The target is the methionine import ATP-binding protein MetN, from Bacillota.

Target sequence: MRLFEAKNLTKKYDKTVLNHLDFSINEGEVVGVIGVSGCGKSTLARLVSGIEKPSSGSLLYQGKPVDFKKGRKDIQLILQNSIESFSPRMKIRVFLYEPYHYFYHLHKNEALDCIKKILKQVGMDESCLEKYPHELSGGQLQRIAIARALIIHPRLLICDEITSSLDHVVQREIIELLKKFVEKNHISILFISHDLSLVHEFCHQVLVLNNGKIIEKGTIQQLYKSENEVVQNLLKAAYLNS

Starting binder sequence: MKEYIKRLKERAEEAGLEGVAERIKDFEETGPFYILFEAMLAYRPLMKTEEQKEFMEELEDVVLELYEKENQ

Every structure and every effect on binding described here is a computational prediction, not a measurement.

## Mutant 1

With the starting binder as the baseline, what does Tyr34Asn + Glu57Gln + Leu64Asp do?

Result: Predicted affinity decreases sharply. Binder Tyr34 lay against target Tyr102 and Phe103, and binder Leu64 against target Met90. Small polar replacements probably sacrifice that packing, though no reliable complex emerges to show it.

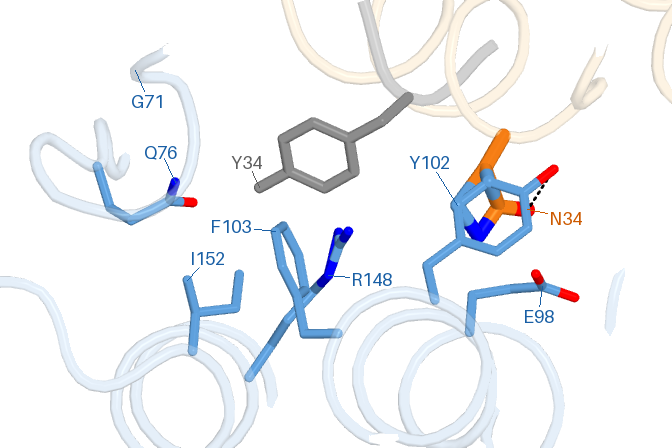
Tyr34Asn, with the old side chain gray, the new one orange, and target residues including Tyr102 and Phe103 blue. Dashes in these pictures mark polar contacts in a single prediction; the discussion ignores those that don't recur across predictions.

## Mutant 2

How does Phe33Leu + Glu60Lys fare?

Result: It is predicted to bind far worse. Binder Phe33 only grazed the target, whereas Glu60 formed a salt bridge with target Arg89. Lysine may repel that arginine, but the mutant's placement is uncertain.

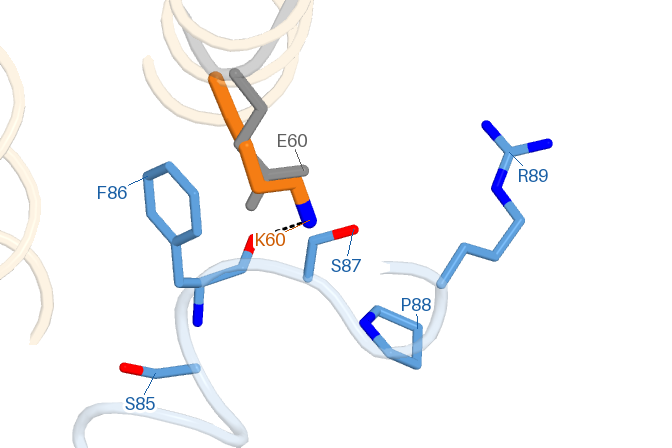
Glu60Lys beside target Ser87 and Arg89.

## Mutant 3

What follows from Arg23Ala + Leu41Ala + Arg44Met + Glu57Tyr?

Result: Predicted binding is much weaker, with no dependable pose. Both binder arginines hydrogen-bonded to the target backbone, and binder Leu41 touched target Phe95. Losing any of these could matter.

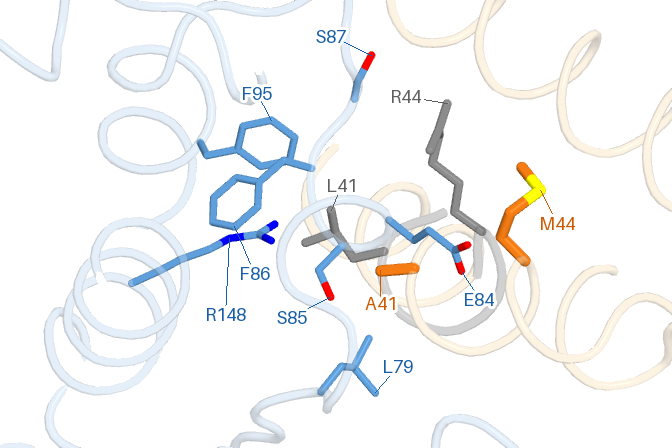
Leu41Ala + Arg44Met near target Glu84, Ser85 and Phe95.

## Mutant 4

Where does Glu22Phe + Pro32Val + Phe37Met + Asn71Leu land?

Result: It comes out about level in the prediction, and the baseline stays. Binder residue 37 gives up target Met90, Val94 and Arg148, while binder residue 71 adds target Glu98 and His101. Gains and losses may cancel.

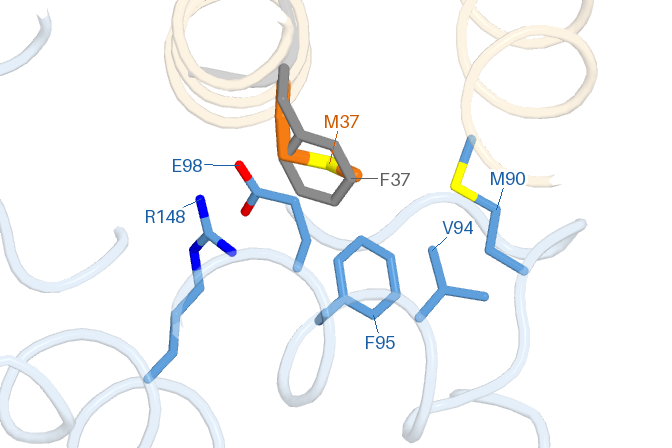
Phe37Met among target Met90, Val94, Phe95 and Glu98.

## Mutant 5

What about Glu38Thr + Leu41Ile + Leu46Trp?

Result: This set is predicted to weaken binding. Binder Trp46 adds target Ile51 and Leu79, but binder residues 38 and 41 lose their respective packing against target Ile51 and Arg148. The added bulk apparently does not compensate.

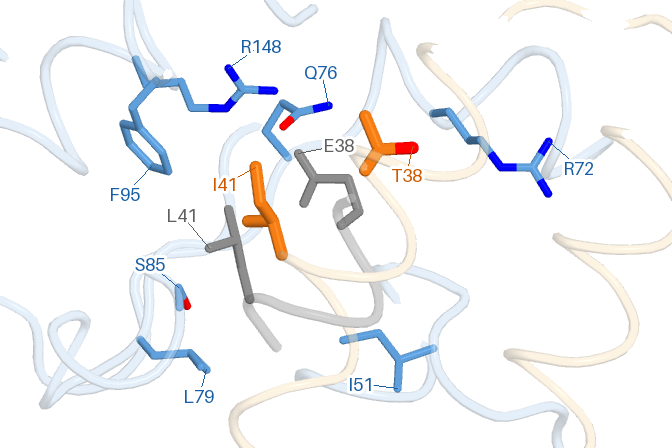
Leu41Ile + Glu38Thr with target Ile51, Phe95 and Arg148.

## Mutant 6

What happens with Leu41Met + Glu65Asp?

Result: Predicted affinity increases, and this becomes the baseline. Binder Met41 keeps target Phe95 and Arg148 and adds Ser85 and Phe86, with a backbone hydrogen bond to the serine. Binder residue 65 makes no lasting contact, so flexible methionine fitting this partly aromatic patch is the likelier cause.

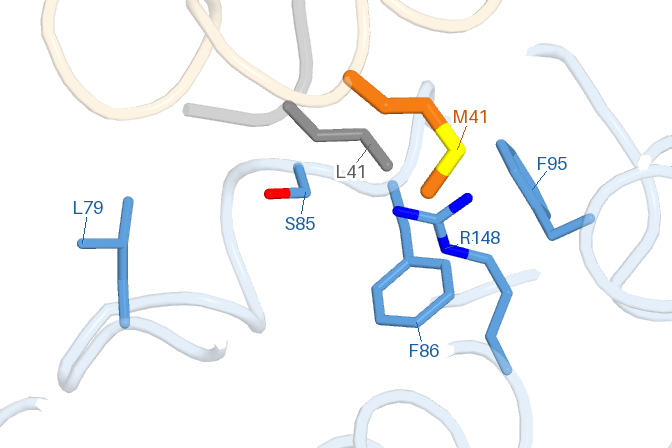
Leu41Met among target Ser85, Phe86, Phe95 and Arg148.

## Mutant 7

How does Arg23Gly + Tyr34Gln + Tyr67Arg compare?

Result: It comes out far behind in the prediction and cannot be placed reliably. The binder loses aromatic rings that rested on target Tyr102, Phe103 and Val94, and glycine may also loosen its second helix.

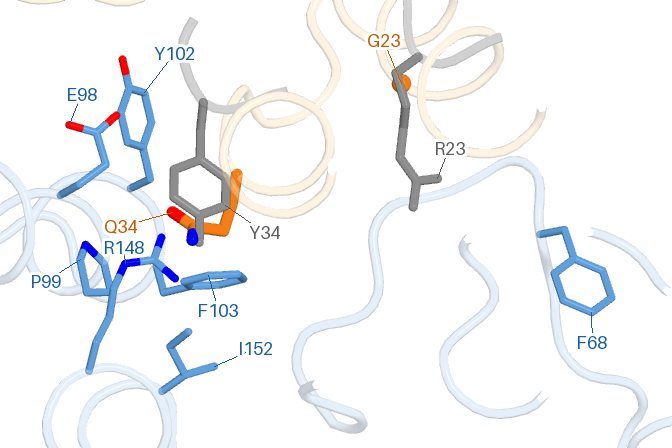
Tyr34Gln + Arg23Gly near target Phe68, Tyr102 and Phe103.

## Mutant 8

What would you expect from Tyr34Met + Ala42Leu + Pro45Trp + Leu64Tyr?

Result: Predicted affinity decreases greatly. Binder Pro45 sat against target Leu79, Asn81, Glu84 and Ser85, where tryptophan may not fit, and the binder's Tyr34 ring is gone again. Without a trustworthy pose, both explanations are conjecture.

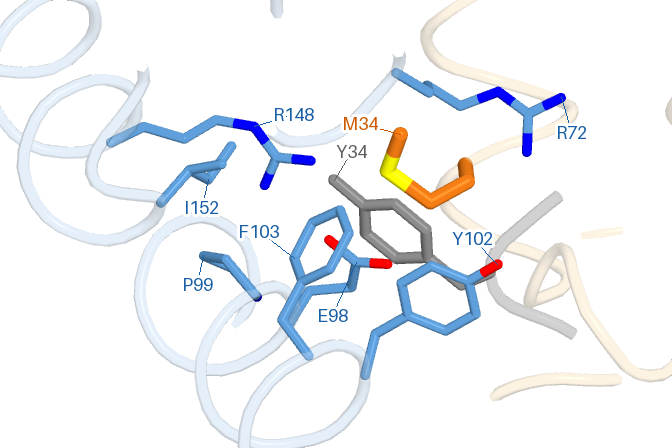
Tyr34Met beside target Glu98, Pro99, Tyr102 and Phe103.

## Mutant 9

Which way does Arg44Ile + Val63Ile + Leu64Phe go?

Result: The mutant is predicted to bind much worse, and its pose is unresolved. Binder Arg44 hydrogen-bonded to the backbone of target Glu84 and Phe86, which isoleucine's side chain cannot do. Crowding near target Met90 could also contribute.

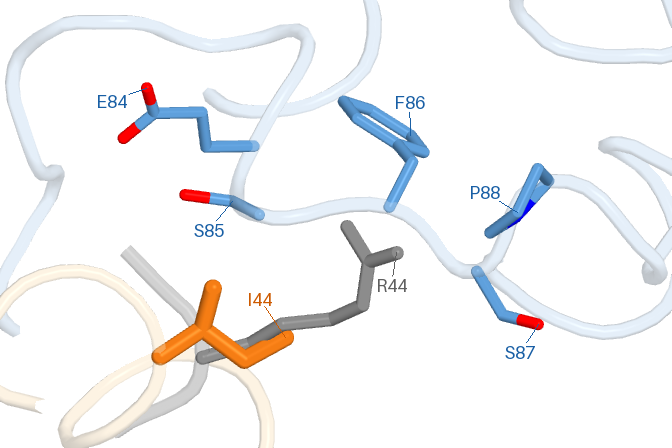
Arg44Ile near target Glu84, Ser85 and Phe86.

## Mutant 10

What is the effect of Tyr43Phe + Glu60Trp + Asp61Asn + Asn71Ser?

Result: Predicted binding is far weaker. Binder residues 43 and 60 lose hydrogen bonds to target Ile51 and Ser87, and binder Asn61 offers target Arg89 a hydrogen bond instead of a salt bridge. Binder Asp65 takes over that bridge, seemingly too little to offset the polar losses.

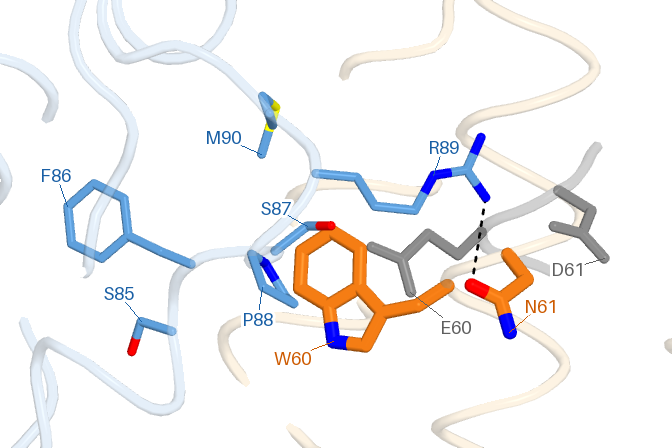
Glu60Trp + Asp61Asn with target Ser87, Arg89 and Met90.

## Mutant 11

How does the binder respond to Arg23Gln + Asp26Arg + Tyr34Arg + Glu60Arg?

Result: These substitutions are predicted to weaken binding severely, leaving no credible pose. Arginines arrive near target Lys69, Arg148 and Arg89, so repulsion plausibly compounds the loss of the binder's Tyr34 ring.

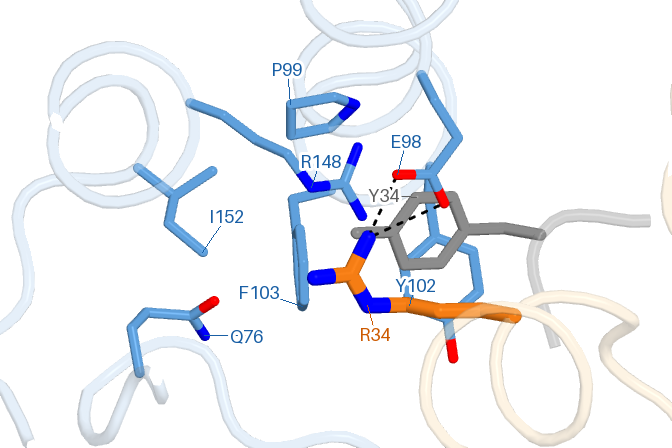
Tyr34Arg among target Glu98, Tyr102, Phe103 and Arg148.

## Mutant 12

What comes of Arg44Asn + Glu60Leu?

Result: Predicted affinity decreases. The shorter binder Asn44 still bonds to the target backbone at Glu84 but not Phe86. Binder Leu60 trades a hydrogen bond with target Ser87 for packing against Arg89. This target loop seems to prefer polar partners.

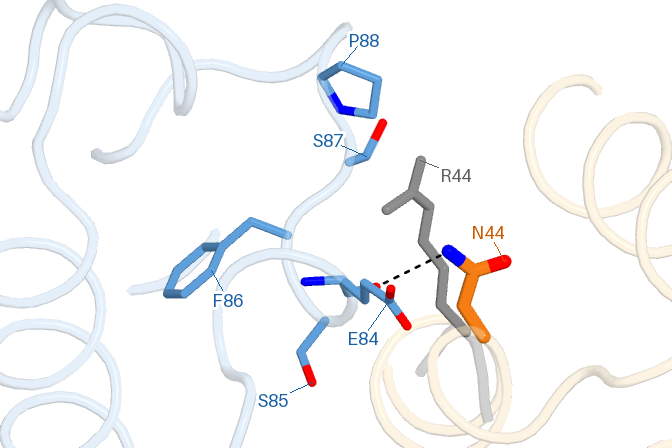
Arg44Asn beside target Glu84, Ser85 and Phe86.

## Mutant 13

How does Pro32Asp + Phe37Leu + Glu38Asp + Ala42Leu fare?

Result: It comes out ahead in the prediction and becomes the baseline. Binder Asp38 forms a salt bridge with target Arg148, where glutamate had no stable contact. Binder Leu37 retains target Met90 and Phe95, and binder Leu42 meets target Ile51. The new charge pair may help, but no substitution is tested alone.

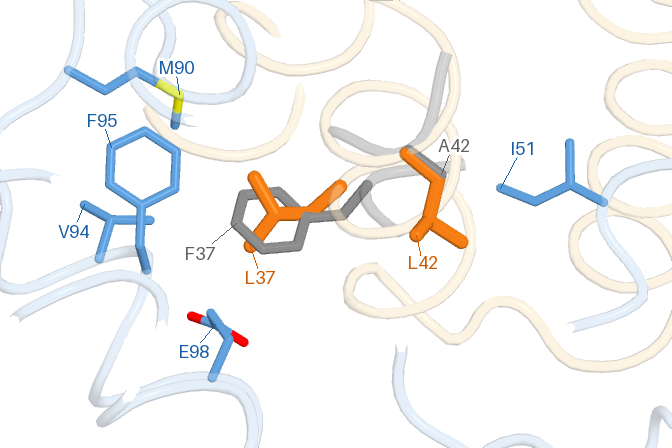
Phe37Leu + Ala42Leu with target Ile51, Met90 and Phe95.

## Mutant 14

What does Glu29Lys + Leu42Val + Tyr43Phe + Arg44Gly do?

Result: It is predicted to bind worse. Binder residues 43 and 44 lose hydrogen bonds to the target backbone, binder Val42 only brushes target Ile51, and the binder shifts. Trimming these neighbours probably loosens its third helix's hold.

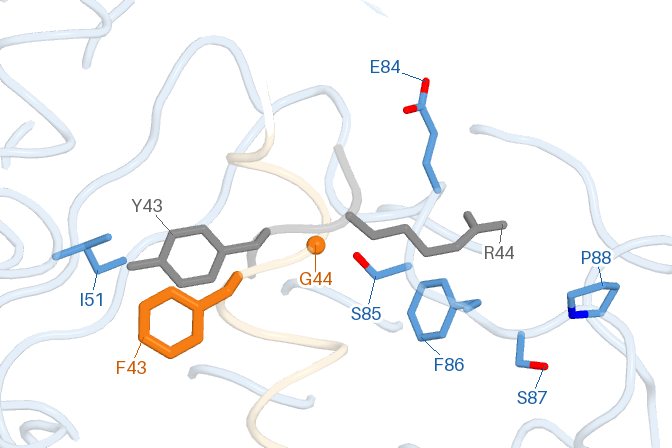
Arg44Gly + Tyr43Phe near target Ile51, Glu84 and Ser85.

## Mutant 15

Where does Ile5Val + Arg11Leu + Glu60Asp land?

Result: Predicted binding is stronger, making this the baseline. Binder Asp60 keeps the hydrogen bond to target Ser87, while binder residues 5 and 11 make no persistent contact. Elsewhere, binder Leu17 and Glu18 newly engage target Ile51. Contacts at the substituted sites do not explain the gain, which may be indirect.

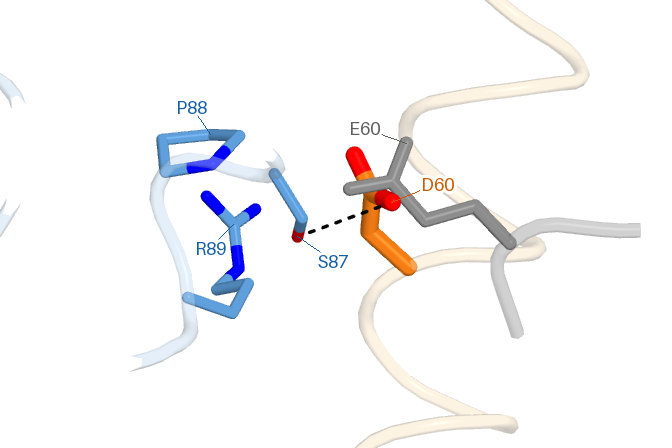
Glu60Asp beside target Ser87, Pro88 and Arg89.

## Mutant 16

What about Arg23Thr + Asp60Pro?

Result: Predicted affinity decreases steeply. Binder Pro60 touches target Pro88 but loses the bond to target Ser87, and proline may distort the helix. Binder Asp26 also loses salt bridges to target Lys69 and Arg72.

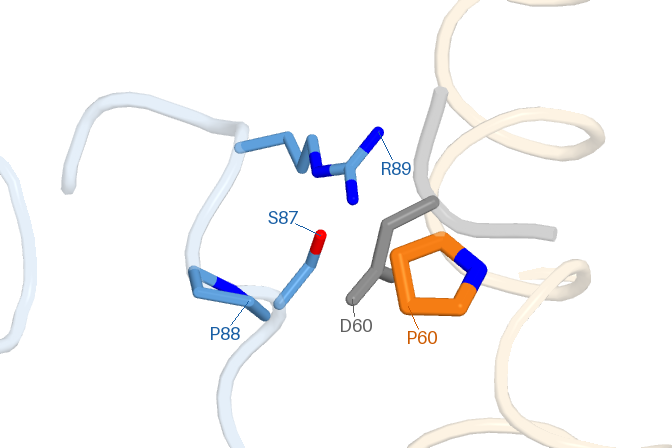
Asp60Pro near target Ser87, Pro88 and Arg89.

## Mutant 17

What happens with Glu18Lys + Met41Leu + Leu42Ala + Asp60Glu?

Result: The mutant comes out far behind in the prediction. The binder shifts, its residues 18 and 42 release target Ile51, and its residue 60 loses the bond to target Ser87. Binder Leu41 keeps methionine's partners, suggesting that the main cost lies elsewhere.

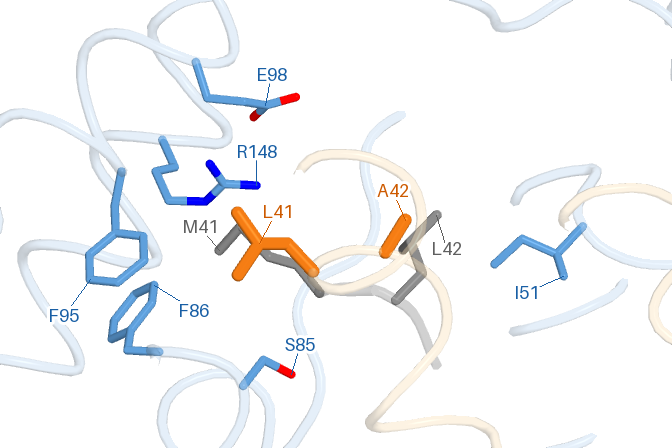
Met41Leu + Leu42Ala with target Ile51, Phe86 and Phe95.

## What the predictions favor

Mutant 15 is the best design, predicted to bind far better than the start. It carries Ile5Val + Arg11Leu + Pro32Asp + Phe37Leu + Glu38Asp + Leu41Met + Ala42Leu + Glu60Asp + Glu65Asp.

Final sequence: MKEYVKRLKELAEEAGLEGVAERIKDFEETGDFYILLDAMMLYRPLMKTEEQKEFMEELDDVVLDLYEKENQ

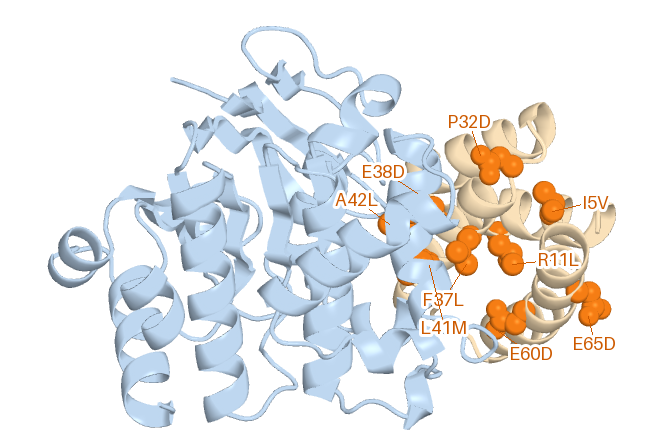
The final complex, with the target pale blue, the binder pale orange and side chains that differ from the start as orange spheres.

Because substitutions always come in groups, single-position preferences are inferences. The binder's third helix carries the core of the modelled interface. There the predictions favor aromatic Tyr34 against the target helix around Glu98, and hydrophobic side chains nearby: binder Leu37 and Met41 on target Phe95, and binder Leu42 on target Ile51.

Around that core, they favor polar partners. Binder Arg44 bonds to the target backbone, a short acid at binder position 60 bonds to target Ser87, and the backbone of binder Glu18 and Gly19 pairs with target Ile51. Binder Asp26, Asp38 and Asp61 meet target Lys69, Arg148 and Arg89, respectively.

The predictions argue against replacing binder Tyr34 or Arg44, shrinking Leu42, or putting a positive residue, a bulky hydrophobic one or proline at position 60.